User: The target is a helix-turn-helix transcriptional regulator from Nostocales: MANHQQILIDAVNKAIEGGMTAKQIAAAAGIDNSVLSRFVNGKQDIKAGDYFSILNVLPDDCRVAALTRLGVGEISVTQLVQSASPKEKAEILQAMAAWVLQPGAIPVGNTDTASMQVAV

The starting minibinder is: DFIDVLIRFMKFLRDRIAEADAGRGDESNSAFVAHLSEFIRGLEEIRRVGDEKERERLKRKMVRSAKRLANQ

Predicted complex (target, then binder):
Amino acid sequence: MANHQQILIDAVNKAIEGGMTAKQIAAAAGIDNSVLSRFVNGKQDIKAGDYFSILNVLPDDCRVAALTRLGVGEISVTQLVQSASPKEKAEILQAMAAWVLQPGAIPVGNTDTASMQVAV
Amino acid sequence: DFIDVLIRFMKFLRDRIAEADAGRGDESNSAFVAHLSEFIRGLEEIRRVGDEKERERLKRKMVRSAKRLANQ
């Protein structure tokens, strides 16, 4: 059974198959390329804030698939969030709120990457 | 529907964290649980409102609230 780590890894891999690069995802999420690389390869966990920042920058279909799997009962994500610092909890809330502004669009800091999916 | 998926995930997260805190006699996540509840109510209102202008106003209000929280 996939835990919260594997669910996000699957979503990142789906986004890469869809045309994003790991470098683009890391830059948009504000994390080091090496941290994302080790996480995707199963070598390292990531903190709660980074977890949700990555979800925030994925294409809508990738994010929806991950959220659906998490919401069905993946208890490990609640343990991740529960242990997060107050600052990270605020960052998590901010990430989830930002998804509300852009349903059906994938705004990244670089508009040329979002247009490859015919967003608009 | 994305709003429905987000509501379901946030309710799952809220309920499980509140249950875990209660089981330990802990209240360290009580503010986060309250903020999740507020966001869930906001999402439910956004889903119900038919007027597109009001829906966008509510979305921007929610994001501003979250930004203020993150900057503390």

All structures, and all verdicts on whether binding rises, falls or holds, are computed rather than measured.

What does F2M+M10Q+F12G+I17V do?

Expert: Computed binding stays about level, so the starting design remains the incumbent. Gly12 gives up Phe12's contacts with target Gly71, Gly73, Glu74 and Thr78. Met2 trades target Trp99 for Arg63, Val17 trades Val81 for Gln82, and Gln10 still meets Met96. The contacts don't explain why the losses are tolerated.

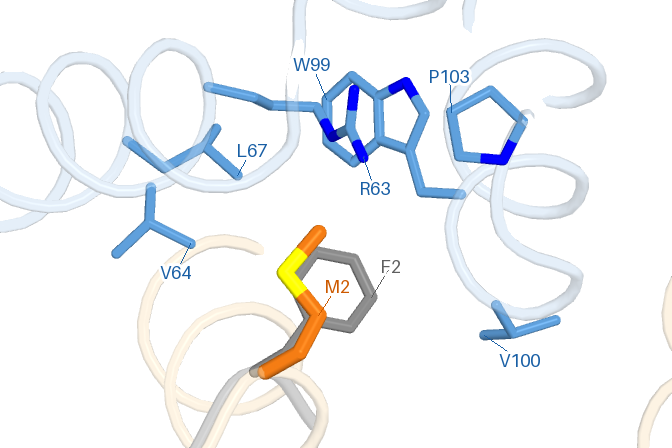
F2M near target Arg63, Val64 and Trp99, with the old side chain gray, the new one orange and target residues blue. In every panel, a dashed line is a polar contact in that particular model; the text goes by what most predictions agree on, which may be fewer bonds.

User: And F2D+L36F+L43Q+A66G?

Expert: This mutant scores below the incumbent and cannot be placed reliably on the target. Phe2 originally rests against target Val64 and Trp99, a greasy patch that may suit a charged aspartate poorly, though any of the four mutations could contribute.

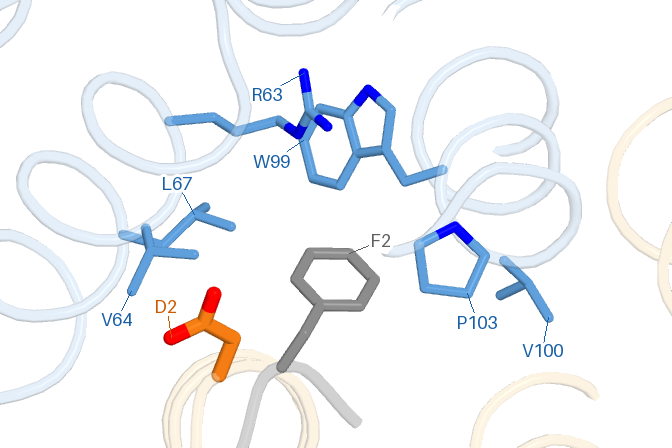
F2D overlaid on the incumbent's pose, near target Val64 and Trp99.

User: What about L6Y?

Expert: Computed binding goes up, making this the incumbent. Leu6 touches only target Trp99, whereas Tyr6 also reaches Val64 and Leu67, so the larger ring probably fills this hydrophobic patch better. Nearby, binder Phe9 shifts from target Met96 to Trp99.

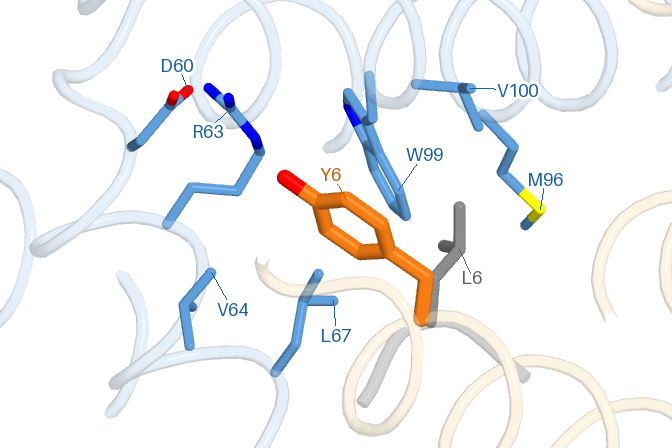
L6Y among target Val64, Leu67 and Trp99.

User: How does F32Y fare?

Expert: It underperforms in silico. On the binder's second helix, Tyr32 gains a hydrogen bond to the backbone of target Lys89 but loses Phe32's packing against Ile92 and Leu93. The bond apparently doesn't repay the lost nonpolar contact.

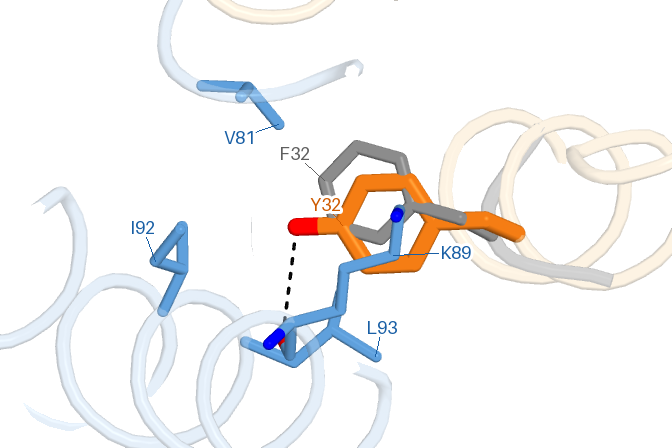
F32Y beside target Val81, Lys89, Ile92 and Leu93.

User: And M10F?

Expert: It scores about even with the incumbent, so Met10 stays. The ring keeps target Met96 and adds Trp99, without evident benefit.

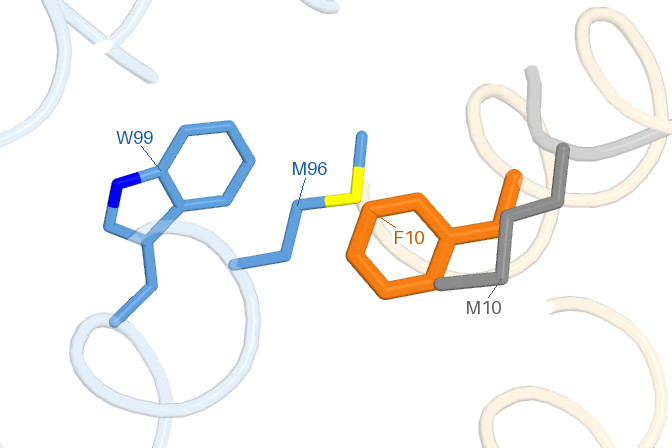
M10F beside target Met96 and Trp99.

User: What happens with L36F alone?

Expert: Computed binding goes down. Position 36 now touches target Leu93 as well as Met96, but on the binder's first helix Phe12 loses target Thr78 and Arg16 loses Ile75. The added bulk may disturb how that helix sits.

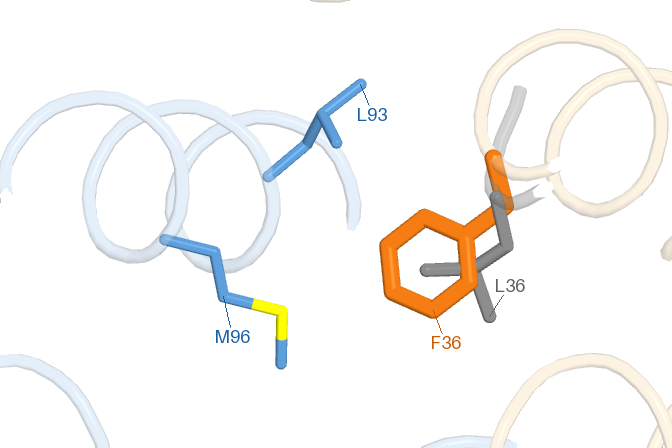
L36F beside target Leu93 and Met96.

User: What about Y6H+F9G+F12W+F32Y?

Expert: It scores far below the incumbent, with no dependable model of the complex. Glycine removes the Phe9 ring that lies against target Phe52, Leu67, Leu70 and Trp99, and tends to destabilize helices. That is a plausible cause, though F32Y is already unfavorable alone.

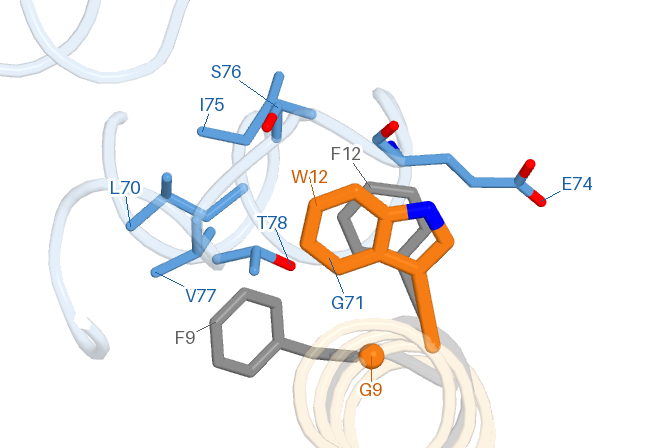
F12W and F9G near target Leu70, Gly71, Glu74 and Thr78.

User: And R16I?

Expert: This is expected to be a much weaker binder, and its placement is uncertain. Arg16 lies against target Ile75 and Thr78. Shorter, branched isoleucine may lack the reach of arginine's flexible chain, or the charge may matter.

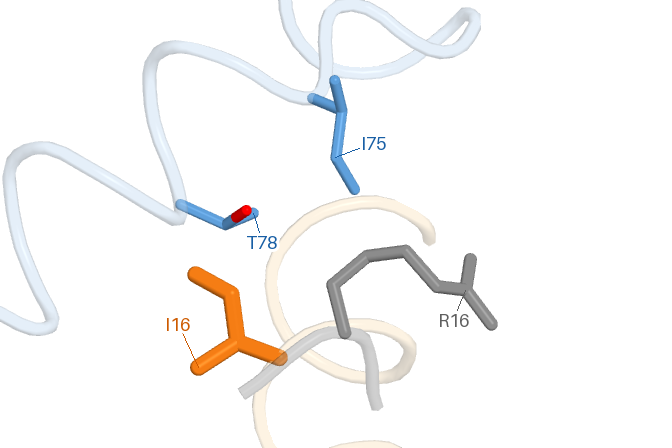
R16I overlaid on the incumbent's pose, beside target Ile75 and Thr78.

User: How does V5Q+Y6L+R8L+N29Q do?

Expert: The mutant underperforms in silico. Gln5 exchanges packing on target Val64 and Leu67 for a hydrogen bond to Thr68, and Leu6 also leaves those two residues. Gln29 bonds to the target's Gln82 backbone instead of Lys89, while position 8 stays off the interface. Uncovering the hydrophobic patch may be the main cost.

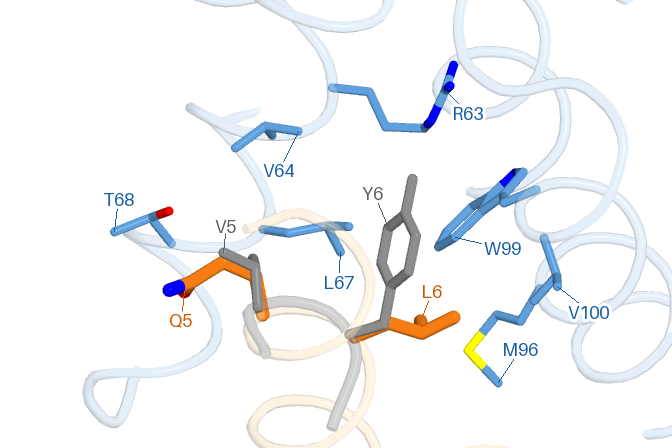
Y6L and V5Q near target Val64, Leu67, Thr68 and Trp99.

User: What does L69I do?

Expert: It scores above the incumbent and is carried forward with L6Y. Neither side chain at this third-helix position touches the target consistently. Elsewhere, binder Ser28 gains a hydrogen bond to target Lys89, Phe32 reaches Met96 and Arg60 reaches Leu101. The effect seems indirect, and its cause is unclear.

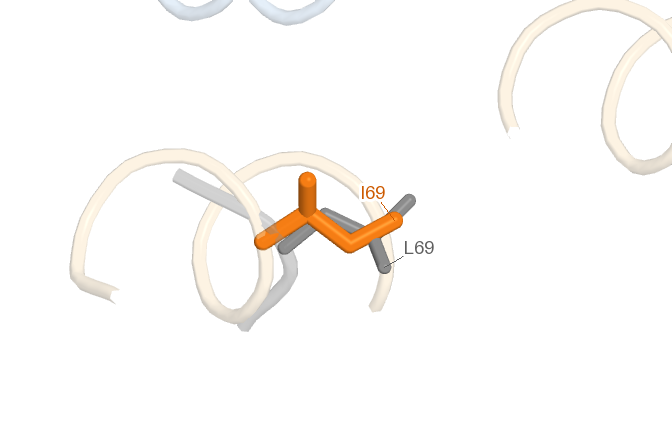
L69I, with no target residue close enough to draw.

User: And I17M+L43F+E56I+A70M?

Expert: Computed binding drops. Met17, Phe43 and Met70 add target Gln82, Trp99 and Ala90 respectively, while Ile56 makes no lasting contact. However, binder Ser28 and Asn29 lose their hydrogen bonds to target Lys89, which may outweigh the extra packing.

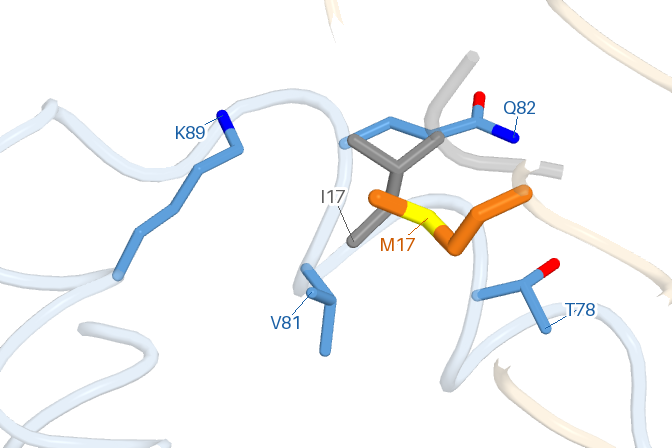
I17M near target Val81, Gln82 and Lys89.

User: What about Y6L+R16G+E38N+V49T?

Expert: A weaker binder is expected. Leu6 loses target Val64 and Leu67, and Gly16 loses Ile75 and only grazes Thr78. Binder positions 38 and 49 remain outside the interface, and the earlier single mutants suggest that positions 6 and 16 are responsible.

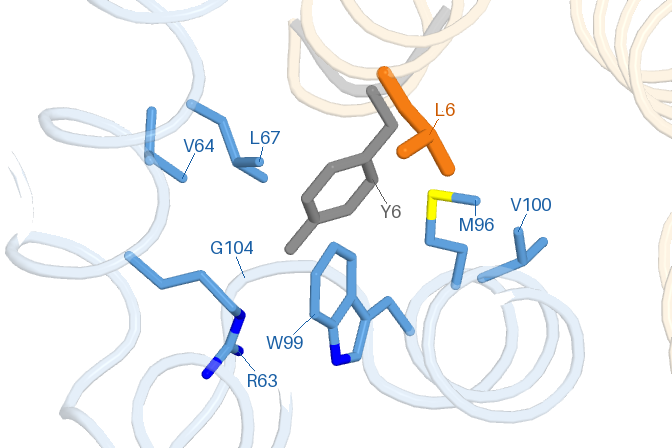
Y6L near target Val64, Leu67 and Trp99.

User: How does M10F fare with Ile69 present?

Expert: Here it scores below the incumbent. Phe10 again adds target Trp99, but binder Phe12 loses Glu74, Ser28 loses Lys89 and Phe32 loses Met96. The latter two contacts arrive with L69I, so the ring may undo that gain.

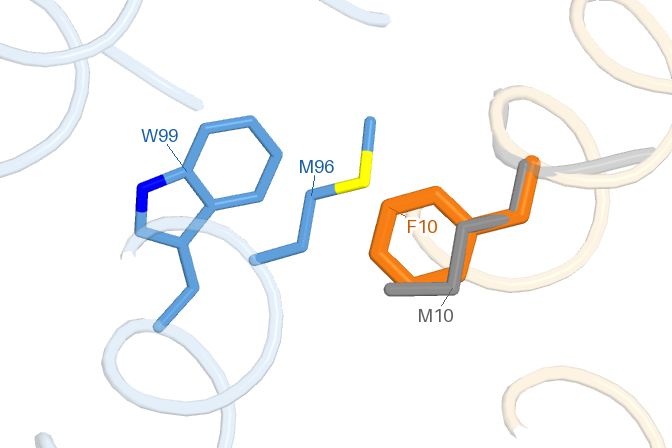
M10F next to target Met96 and Trp99.

User: And L13Q?

Expert: Computed binding falls sharply. Leu13 nestles against target Thr78, Val81 and Met96, whereas Gln13 turns toward Ser76 and hydrogen-bonds to the backbone of Ile75 and Val77. Binder Phe12 and Arg16 also lose contacts, suggesting that leucine is a hydrophobic anchor for this stretch.

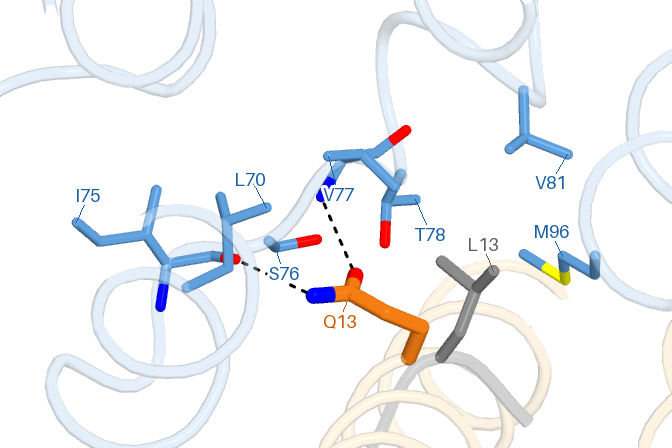
L13Q among target Ile75, Val77, Thr78, Val81 and Met96.

User: What does V5L change?

Expert: Predicted binding holds roughly steady, so Val5 stays. Leucine keeps target Val64 and Leu67 and adds Thr68, but binder Tyr6 loses Val64 and Leu13 loses Val81, perhaps cancelling the gain.

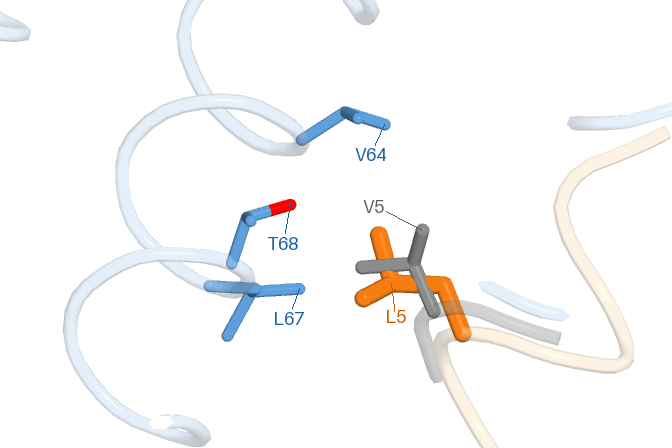
V5L beside target Val64, Leu67 and Thr68.

User: How about F2Q+Y6W+N29Q+A70G?

Expert: In silico, it underperforms. Gln2 hydrogen-bonds to target Arg63 but leaves Asp60 and Gly104, while Trp6 gains Arg63 and Met96 but loses Val64. Gln29 again abandons target Lys89, and Gly70 scarcely reaches Gln94. No single mutation can be blamed.

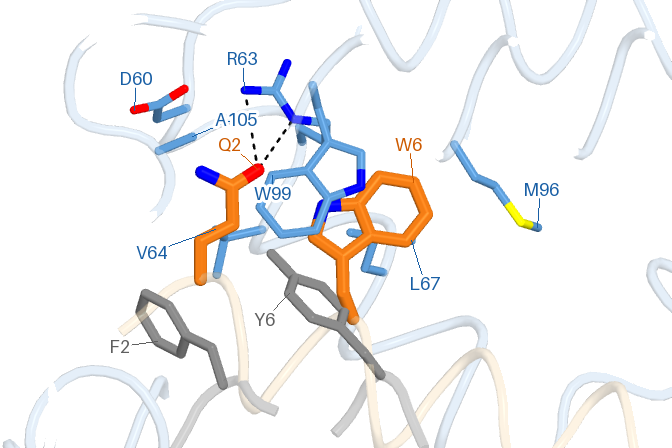
Y6W and F2Q near target Arg63, Val64, Met96 and Trp99.

User: And L36F on this incumbent?

Expert: It scores far lower. Phe36 again adds target Leu93, while binder Phe32 loses that residue, Phe12 loses Glu74 and Arg16 once more loses Ile75. Both single L36F mutants suggest that a ring here displaces useful contacts.

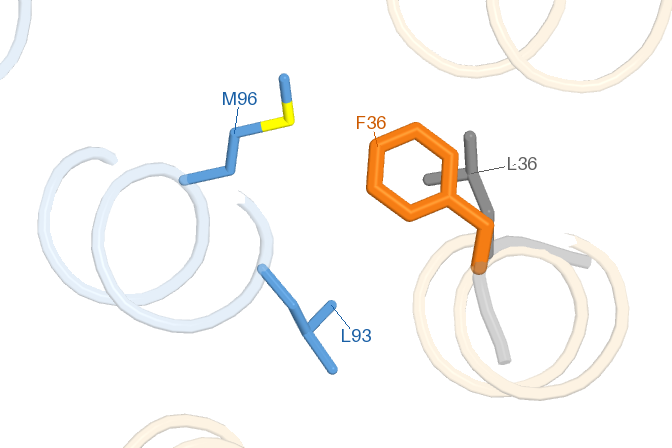
L36F next to target Leu93 and Met96.

User: What happens with F9Y?

Expert: Computed binding goes down. Tyr9 keeps target Phe52, Leu67 and Leu70 but swaps Trp99 for Met96, and binder Val5 and Phe12 lose contacts. The hydroxyl probably fits poorly in this nonpolar pocket.

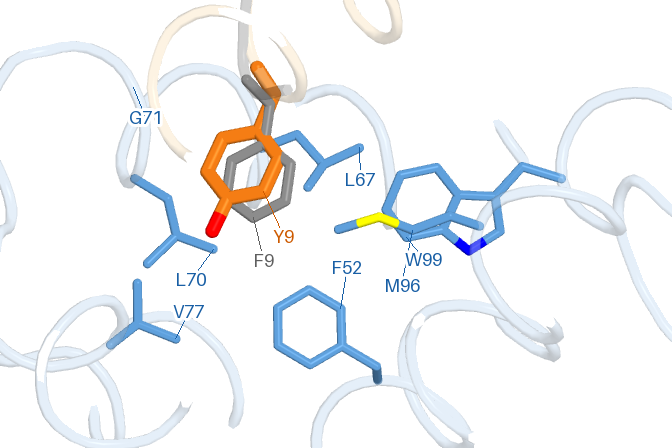
F9Y among target Phe52, Leu67, Leu70, Met96 and Trp99.

User: And D1S+F2M+A34G+F39Q?

Expert: This mutant outperforms the incumbent in silico and replaces it. Ser1 newly touches target Pro107, and Met2 adds Ala105 to Phe2's contacts. Binder Ile3 forms a backbone-to-backbone hydrogen bond with Ala105 and, like binder Ile46, meets target Ile106. Gln39 loses target Ala97 but stays on Leu93 and bonds to its backbone, while position 34 remains out of contact. Engaging the target's loop may help, but no mutation is isolated.

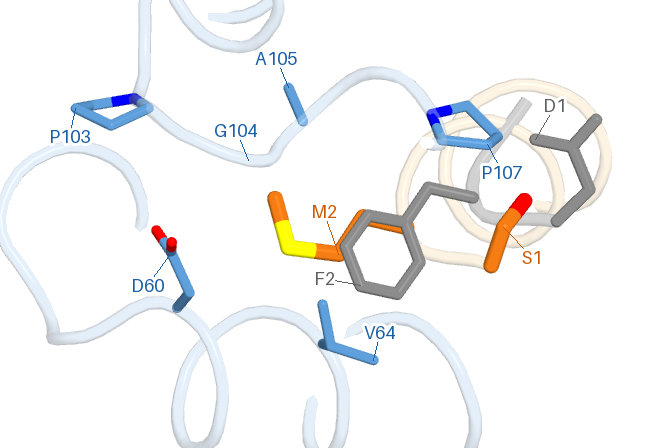
F2M and D1S near target Asp60, Val64, Gly104, Ala105 and Pro107.

User: Which design is best overall, and what does this target want?

Expert: The best carries D1S+F2M+L6Y+A34G+F39Q+L69I and is expected to be a far stronger binder than the start: SMIDVYIRFMKFLRDRIAEADAGRGDESNSAFVGHLSEQIRGLEEIRRVGDEKERERLKRKMVRSAKRIANQ

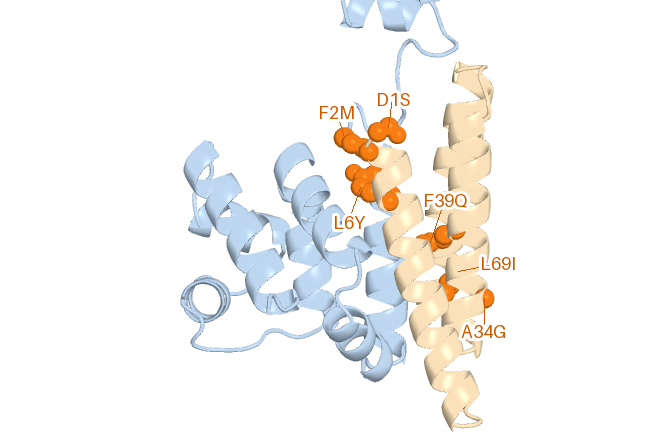
The final complex, with the target pale blue, the binder pale orange and side chains that differ from the start as orange spheres.

The predictions favor a largely hydrophobic face on the binder's first helix: aromatic Tyr6 against target Leu67 and Trp99, Phe9 in the pocket lined by Phe52 and Leu70, Leu13 against Val81 and Met96, and long Arg16 across Ile75 and Thr78. On the second helix they prefer phenylalanine to tyrosine at 32, and leucine to phenylalanine at 36.

They also favor Ile69, for unclear reasons. Contact with the target's Ala105 to Pro107 loop, Gln39's backbone bond and Asn29's bond to target Lys89 look useful, though that evidence comes from combined mutations.

The predictions argue against adding polar groups at binder positions 9, 13 and 32, shortening Arg16, or placing phenylalanine at 10 or 36, where extra contact tends to cost packing elsewhere.